# Designing a minibinder for a GIY-YIG nuclease family protein

The target is a GIY-YIG nuclease family protein from Thermoplasmata.

Target sequence: MRKGTYALLVELKKDEEIEVGKLGILSFKKGYYTYIGSAMGGLDGRIRRHLRKNKKKHWHIDYLLEKGEIIKVLFIEEKKECGIASLLKDEFYGIAGFGSSDCKCKTHLFYSRGAKAILDKLRSSGMKNYEAVSH

Starting binder: NEEKDEIVKEILALMERLDRALYNEEKAEEKLEKYGSEILYLAEKYVPEKESKEFIKYFLKAIESYFKGNAKEMEENIFKAADVLS

Structure prediction before any mutation:
Amino acid sequence: MRKGTYALLVELKKDEEIEVGKLGILSFKKGYYTYIGSAMGGLDGRIRRHLRKNKKKHWHIDYLLEKGEIIKVLFIEEKKECGIASLLKDEFYGIAGFGSSDCKCKTHLFYSRGAKAILDKLRSSGMKNYEAVSH
Amino acid sequence: NEEKDEIVKEILALMERLDRALYNEEKAEEKLEKYGSEILYLAEKYVPEKESKEFIKYFLKAIESYFKGNAKEMEENIFKAADVLS
């Protein structure tokens, strides 16, 4: 059972207004959103849940996934959730309060107009492609 | 209706925060007591009794699983508890 940090690259094909639990209604521009998460119960199980389409909404990311599509998943078998979020904060626009953070990072969701720059950043930090997206 | 919906959103936000705190393990037991006691308080006081009792059953089982070192079972019961409220 692999534990660690994962990243979900989510594509929104149009601007959306989404009610995100306690955060209220947030405006999301068309483009790419990268969610940084972790999995105590194992990466495979948590990622599989994110890939399911018909599920009850519990976490903030669940609300975004009703409108967006996961197009890439990356992972690293290390406890680097807040560290990777901090790296992305320096370069990419963060959606304030997203993910109910309990650490120094202020958000777990980052916007980019294109996918290449943020994927390059994630890979340079040691994250690898998660190959079970289609499985 | 609207008041219950806001309380459920609060409980779910606290549960998401707890899930992240337990992953980091730093002061995990302190944070479990902090967030867990608030979650239980809100559930007992503001959620209808039948839902509240079922929620608390799964939530306490998740806590038990955490202390037994069974992270998979803990996660399963966390989501079962959240399902009760959703």

Every structure and binding outcome here comes from computation, not measurement.

## Helix 4 and the contacts around target M40

Trial 1 makes K72H in binder helix 4, where the lysine rests against target M1. Might we expect poorer binding?

Result: No; predicted binding is similar. Histidine also touches M1. Only improvements carry forward, so the starting binder remains our working design.

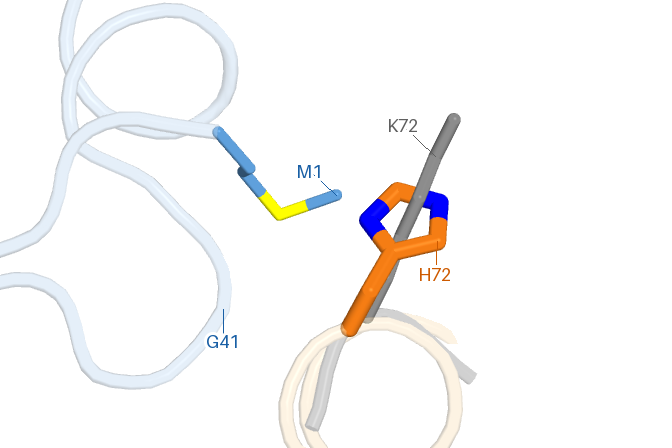
K72H beside target M1 and G41, with the old side chain gray, the new one orange and target residues blue. Dashes in these pictures mark polar contacts in a single prediction; the text goes by what most predictions agree on, which may be fewer bonds.

Trial 2 makes A13D/Y23Q in helix 1. A13 grazes target K22 and S100; Y23 hydrogen-bonds to the target's G4 backbone and touches S38, A39, M40 and K79. Your call: keep, cut or indifferent?

Result: Keep; predicted binding improves greatly, giving a new working design. D13 meets target K22 and hydrogen-bonds to S100, while Q23 bonds to the target's M40 backbone. These polar contacts may explain the gain, though neither change is tested alone.

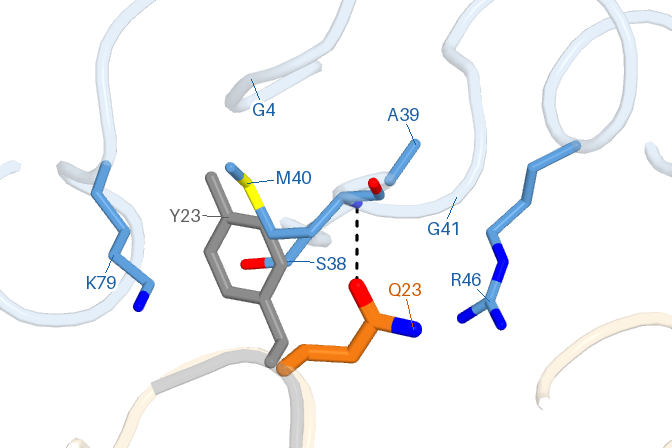
Y23Q among target G4, S38, M40 and K79.

Trial 3 makes M74V in helix 4, at a position now without lasting target contact. How would you characterise the outcome?

Result: Essentially unchanged predicted binding. Valine also stays clear of the target, and the working design retains methionine.

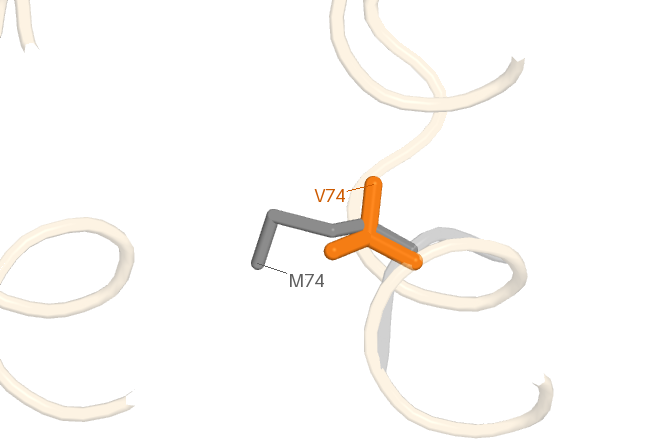
M74V, with no target residue near enough to draw.

Trial 4 makes N24R/S86Y. N24, in helix 1, hydrogen-bonds to target S38 and E81; the terminal S86 touches target K56 and bonds to the K57 backbone. Should we expect weaker binding?

Result: Yes, much weaker binding is predicted, and no reliable bound arrangement emerges. Either larger side chain might crowd its site.

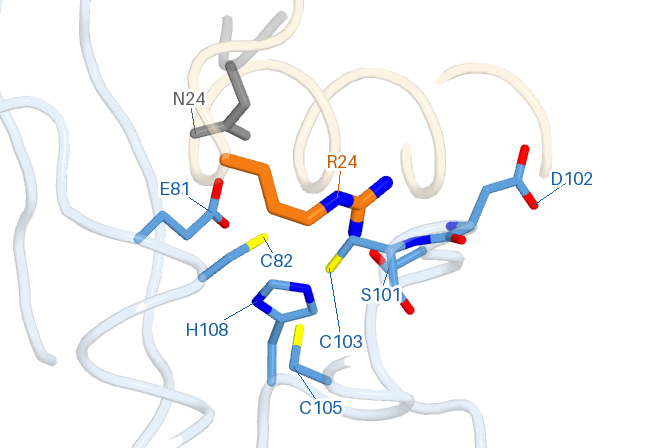
N24R laid onto the earlier design's pose, near target E81, D102 and H108.

## Helix 1 and its neighbours

Trial 5 makes K9E in helix 1. The lysine forms a salt bridge with target E19 and touches G21. Keep, cut or indifferent?

Result: Cut; predicted binding worsens. E9 still touches target G21 but loses the bridge, probably the cost of facing one acid with another.

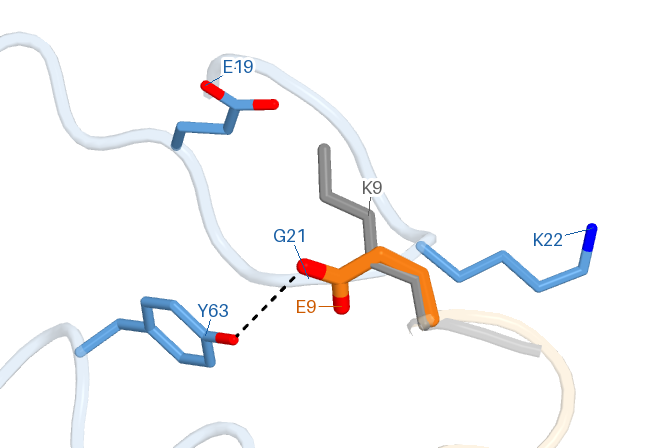
K9E near target E19, G21 and K22.

Trial 6 makes E16R/R17Q/Y35F. E16 lies against target W59, H60, G99 and S100, hydrogen-bonding to the H60 backbone. R17 and the binder's Y35, in helix 2, hold target D102 by a salt bridge and a hydrogen bond, respectively. What outcome do you expect?

Result: Severely impaired predicted binding, with no dependable model of the complex. Each change alters a charge or removes a hydrogen-bonding group, so any could contribute.

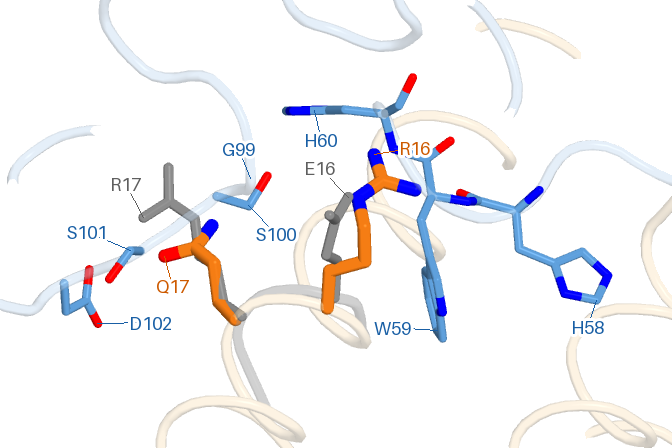
E16R/R17Q overlaid on the earlier pose, near target W59, H60, S100 and D102.

Trial 7 makes E10D/E16W/A71D. E10 pairs with target K22, E16 holds the target's H60 backbone, and A71, in helix 4, brushes target M40 and G41. Might this variant bind more poorly?

Result: Yes, far poorer binding is expected, and the binder cannot be placed with confidence. Tryptophan may fit the glutamate's site badly, but the other changes cloud that inference.

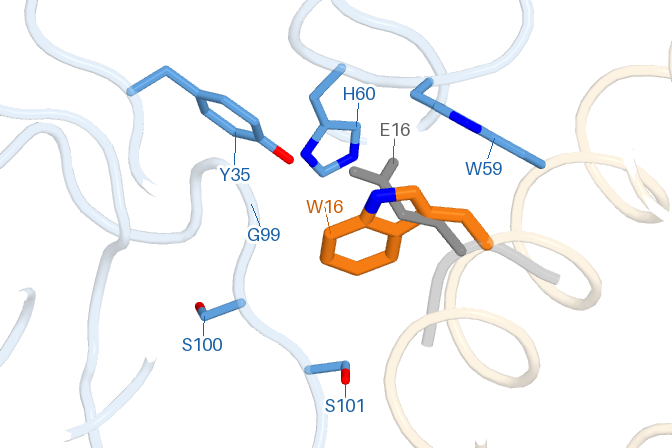
E16W amid target W59, H60, G99 and S100.

Trial 8 makes E10I/E16L/K72G, replacing the same glutamates beside target K22 and H60, plus a lysine that skims target M1 and G41. Keep, cut or indifferent?

Result: Cut; predicted binding falls sharply, leaving no trustworthy pose. Hydrocarbon side chains cannot supply the glutamates' salt bridge or hydrogen bond, a plausible cause.

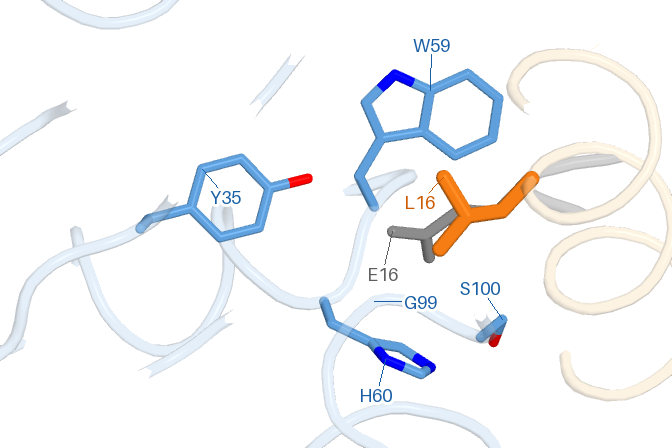
E16L beside target W59, H60, G99 and S100.

Trial 9 makes N24S, shortening the asparagine that hydrogen-bonds to target S38 and E81. How would you describe the effect on binding?

Result: Improved predicted binding, so N24S joins the working design. Serine hardly reaches the target, but neighbouring Q23 gains hydrogen bonds to the target backbone at M40 and G41, and contact with R46. A smaller residue may let Q23 settle closer, consistent with the setback in the trial containing N24R.

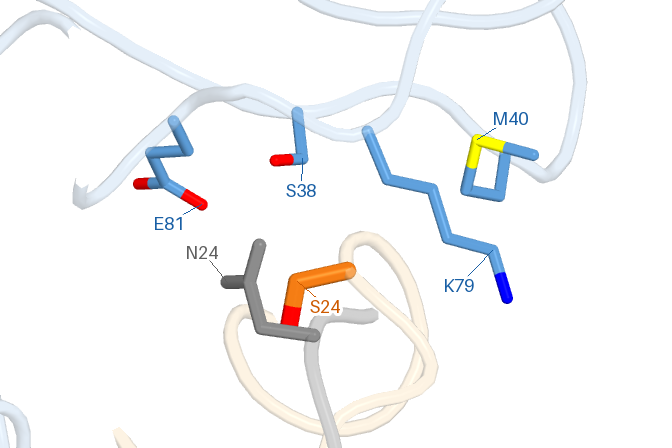
N24S near target S38, M40, K79 and E81.

Trial 10 makes M15L, where helix 1 leans on target W59. Would you expect binding to suffer?

Result: Yes, poorer binding is predicted. Leucine still touches W59, but binder F79 loses contact with target H58. Flexible methionine may fit here better than branched leucine.

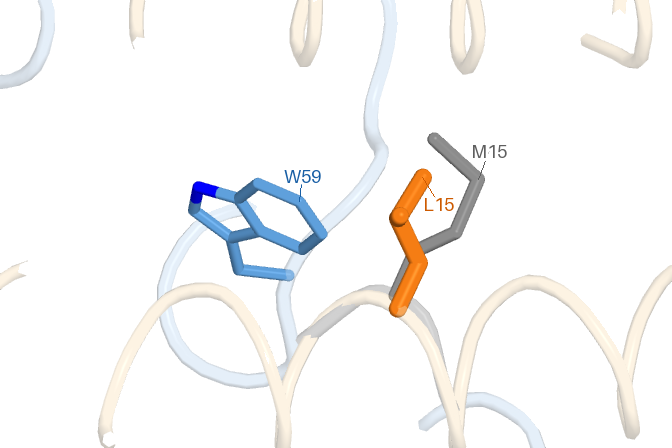
M15L against target W59.

Trial 11 makes R17F. This helix 1 arginine touches target S100 and forms a salt bridge with D102. Is it a keep, a cut or neither?

Result: Cut; modelled binding is far worse, with no convincing placement of the binder. Phenylalanine cannot pair with an aspartate and probably suits this polar loop poorly.

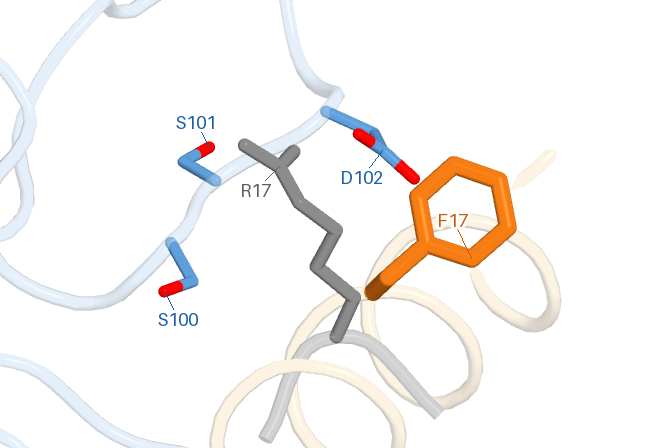
R17F superimposed on the earlier pose, beside target S100, S101 and D102.

Trial 12 makes D13A/R20F in helix 1. D13 touches target K22 and bonds to S100. R20 forms a salt bridge with target E81 and hydrogen-bonds to the target's Y35, H108 and backbone at I36 and G99. How would you characterise the outcome?

Result: Greatly impaired predicted binding. A13 only grazes its neighbours, while F20 lies against target E81, S101 and H108. Packing apparently cannot replace the lost polar bonds, though each change's share is unknown.

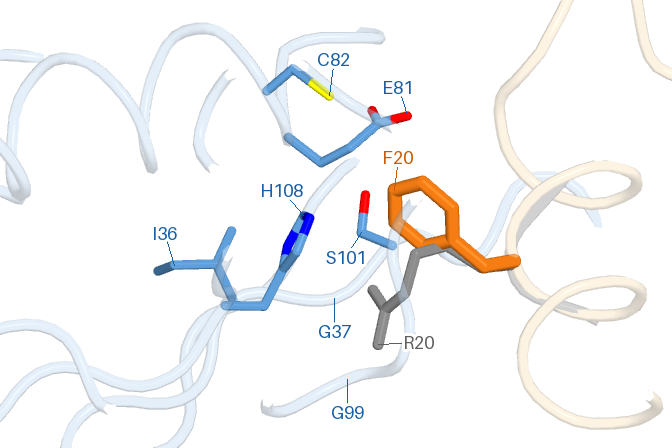
R20F among target E81, G99, S101 and H108.

## Helix 2 and the adjoining stretch of helix 1

Trial 13 makes E44K, reversing a helix 2 charge that has no persistent target partner. Might binding be poorer?

Result: No; binding is predicted to be similar, and the change is set aside. Lysine finds no partner either, which likely explains the tolerance.

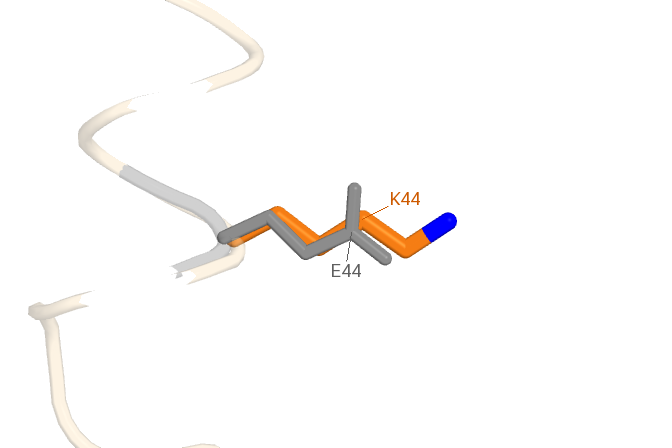
E44K, with no target residue within drawing range.

Trial 14 makes L12Q/Q23K in helix 1. L12 brushes target H58 and W59; Q23 touches target S38, A39 and R46 and bonds to the M40 and G41 backbone. Keep, cut or indifferent?

Result: Cut; predicted binding drops steeply, and the pose is uncertain. Lysine could disrupt those bonds and repel target R46, while losing leucine might disturb the binder's own packing.

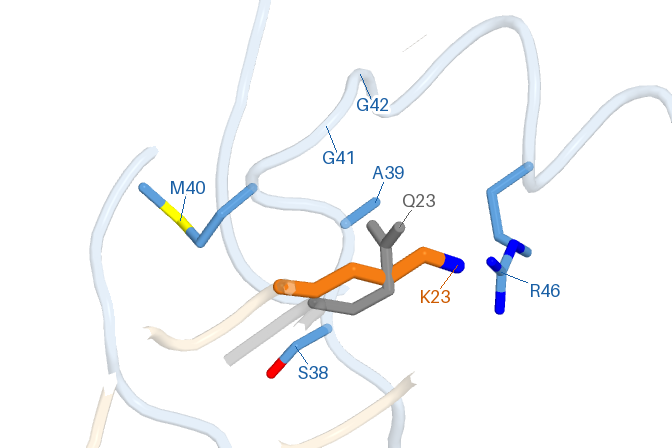
Q23K laid onto the earlier pose, near target S38, M40, G41 and R46.

Trial 15 makes R20E, at the arginine linking target E81, Y35, H108 and the nearby backbone. What happens to binding?

Result: Predicted binding is heavily impaired. E20 retains a hydrogen bond to target H108 but puts negative charge beside E81, and binder E25 loses its bridge to target K79. Together with the trial containing R20F, this suggests the site favors a positive hydrogen-bond donor.

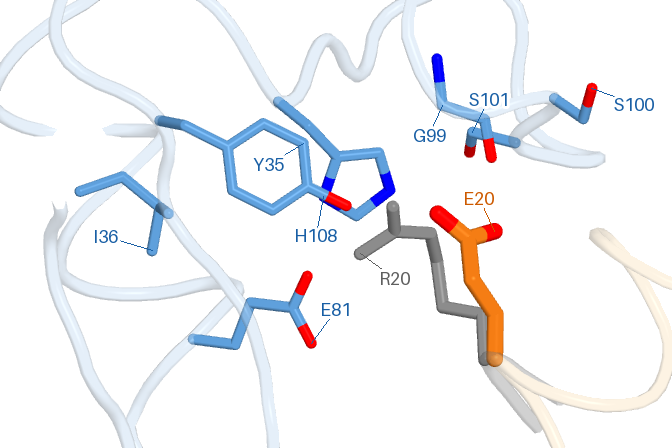
R20E among target Y35, E81, G99 and H108.

Trial 16 makes L22F/K31R/M74V. K31, in helix 2, forms a salt bridge with target D102; L22 and M74 have no lasting target contacts. Should we expect poorer binding?

Result: No; better binding is predicted, and all three changes enter the working design. R31 keeps the bridge and also packs against target D102, F22 grazes target M40, and V74 stays clear. Arginine's broader charged group may help, but its effect is not isolated; M74V alone makes little difference in trial 3.

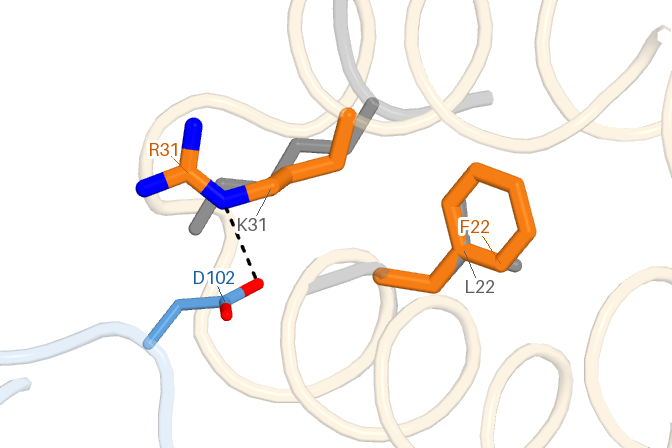
K31R/L22F, shown with target D102.

Trial 17 makes E16A, trimming the glutamate that bonds to the target's H60 backbone and touches W59, G99 and S100. Your call: keep, cut or indifferent?

Result: Cut; predicted binding is far worse. Alanine touches only target W59. This lone change suggests that glutamate's reach and hydrogen bond matter, in line with the variants carrying arginine, tryptophan or leucine here.

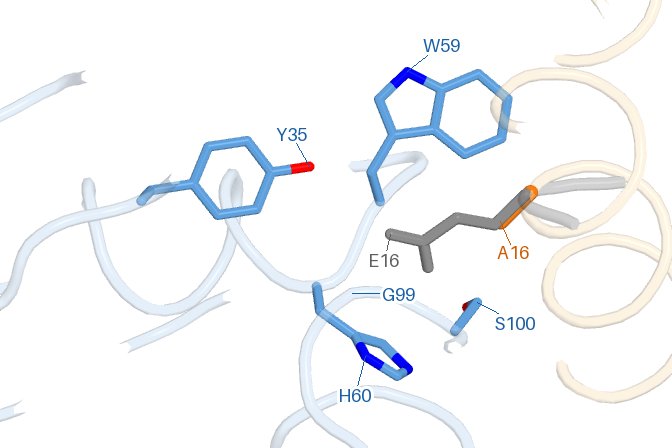
E16A beside target W59, H60, G99 and S100.

Trial 18 makes E16A/D19N/Q23R in helix 1. E16 holds the target backbone at H60, and Q23 holds it at M40 and G41. D19 pairs with target R46 and touches W59. How would you characterise this outcome?

Result: Severely impaired predicted binding, without a reliable pose. E16A could suffice to explain it, although neutralising D19 and adding positive charge near target R46 may also hurt.

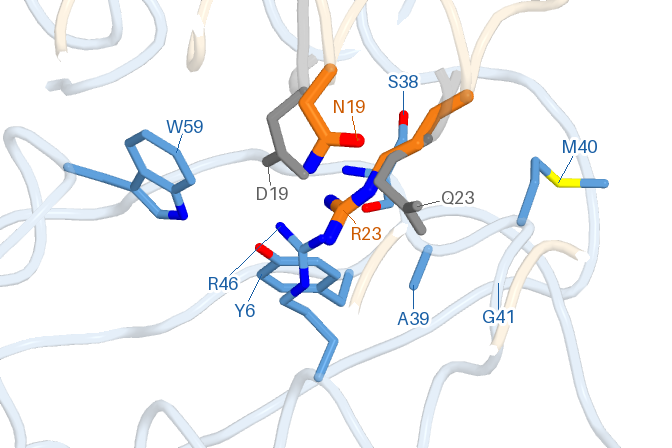
Q23R/D19N overlaid on the earlier pose, near target M40, G41, R46 and W59.

## The whole interface

The best design comes from trial 16. It carries A13D/L22F/Y23Q/N24S/K31R/M74V and is predicted to bind far better than the start, with a confidently modelled interface.

Final binder: NEEKDEIVKEILDLMERLDRAFQSEEKAEERLEKYGSEILYLAEKYVPEKESKEFIKYFLKAIESYFKGNAKEVEENIFKAADVLS

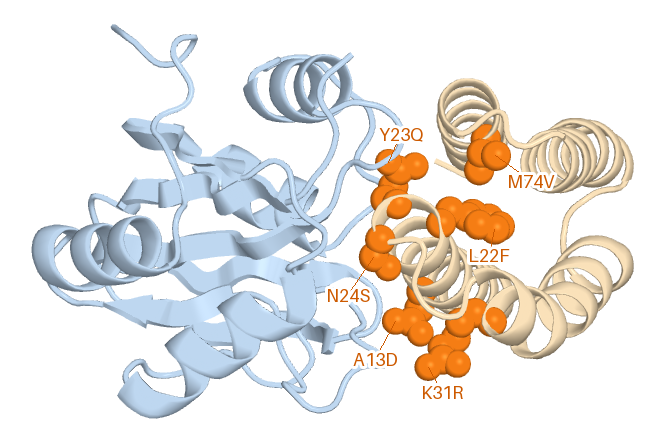
The final complex, with the target pale blue, the binder pale orange and side chains that differ from the start as orange spheres.

What does this target want? The predictions favor a polar face on helix 1: glutamate at 16 for the target's H60 backbone, arginine at 17 for target D102, arginine at 20 for the site around target E81, and lysine at 9 for target E19. They also favor a small serine at 24 beside a backbone-bonding Q23. Binder D13, Q23, F22 and R31 belong to favorable combinations, so their individual value is less certain.

Around target H58 and W59, the models favor methionine over leucine at binder position 15. Binder I78 and F79 add hydrophobic packing there, and D19 and E75 pair with target R46, though none of these four is tested alone.

The predictions argue against reversing charge at binder positions 9 or 20, trimming E16, or trading the helix 1 arginines for aromatic rings. Positions 44, 72 and 74, which have little target contact, tolerate the single changes tried.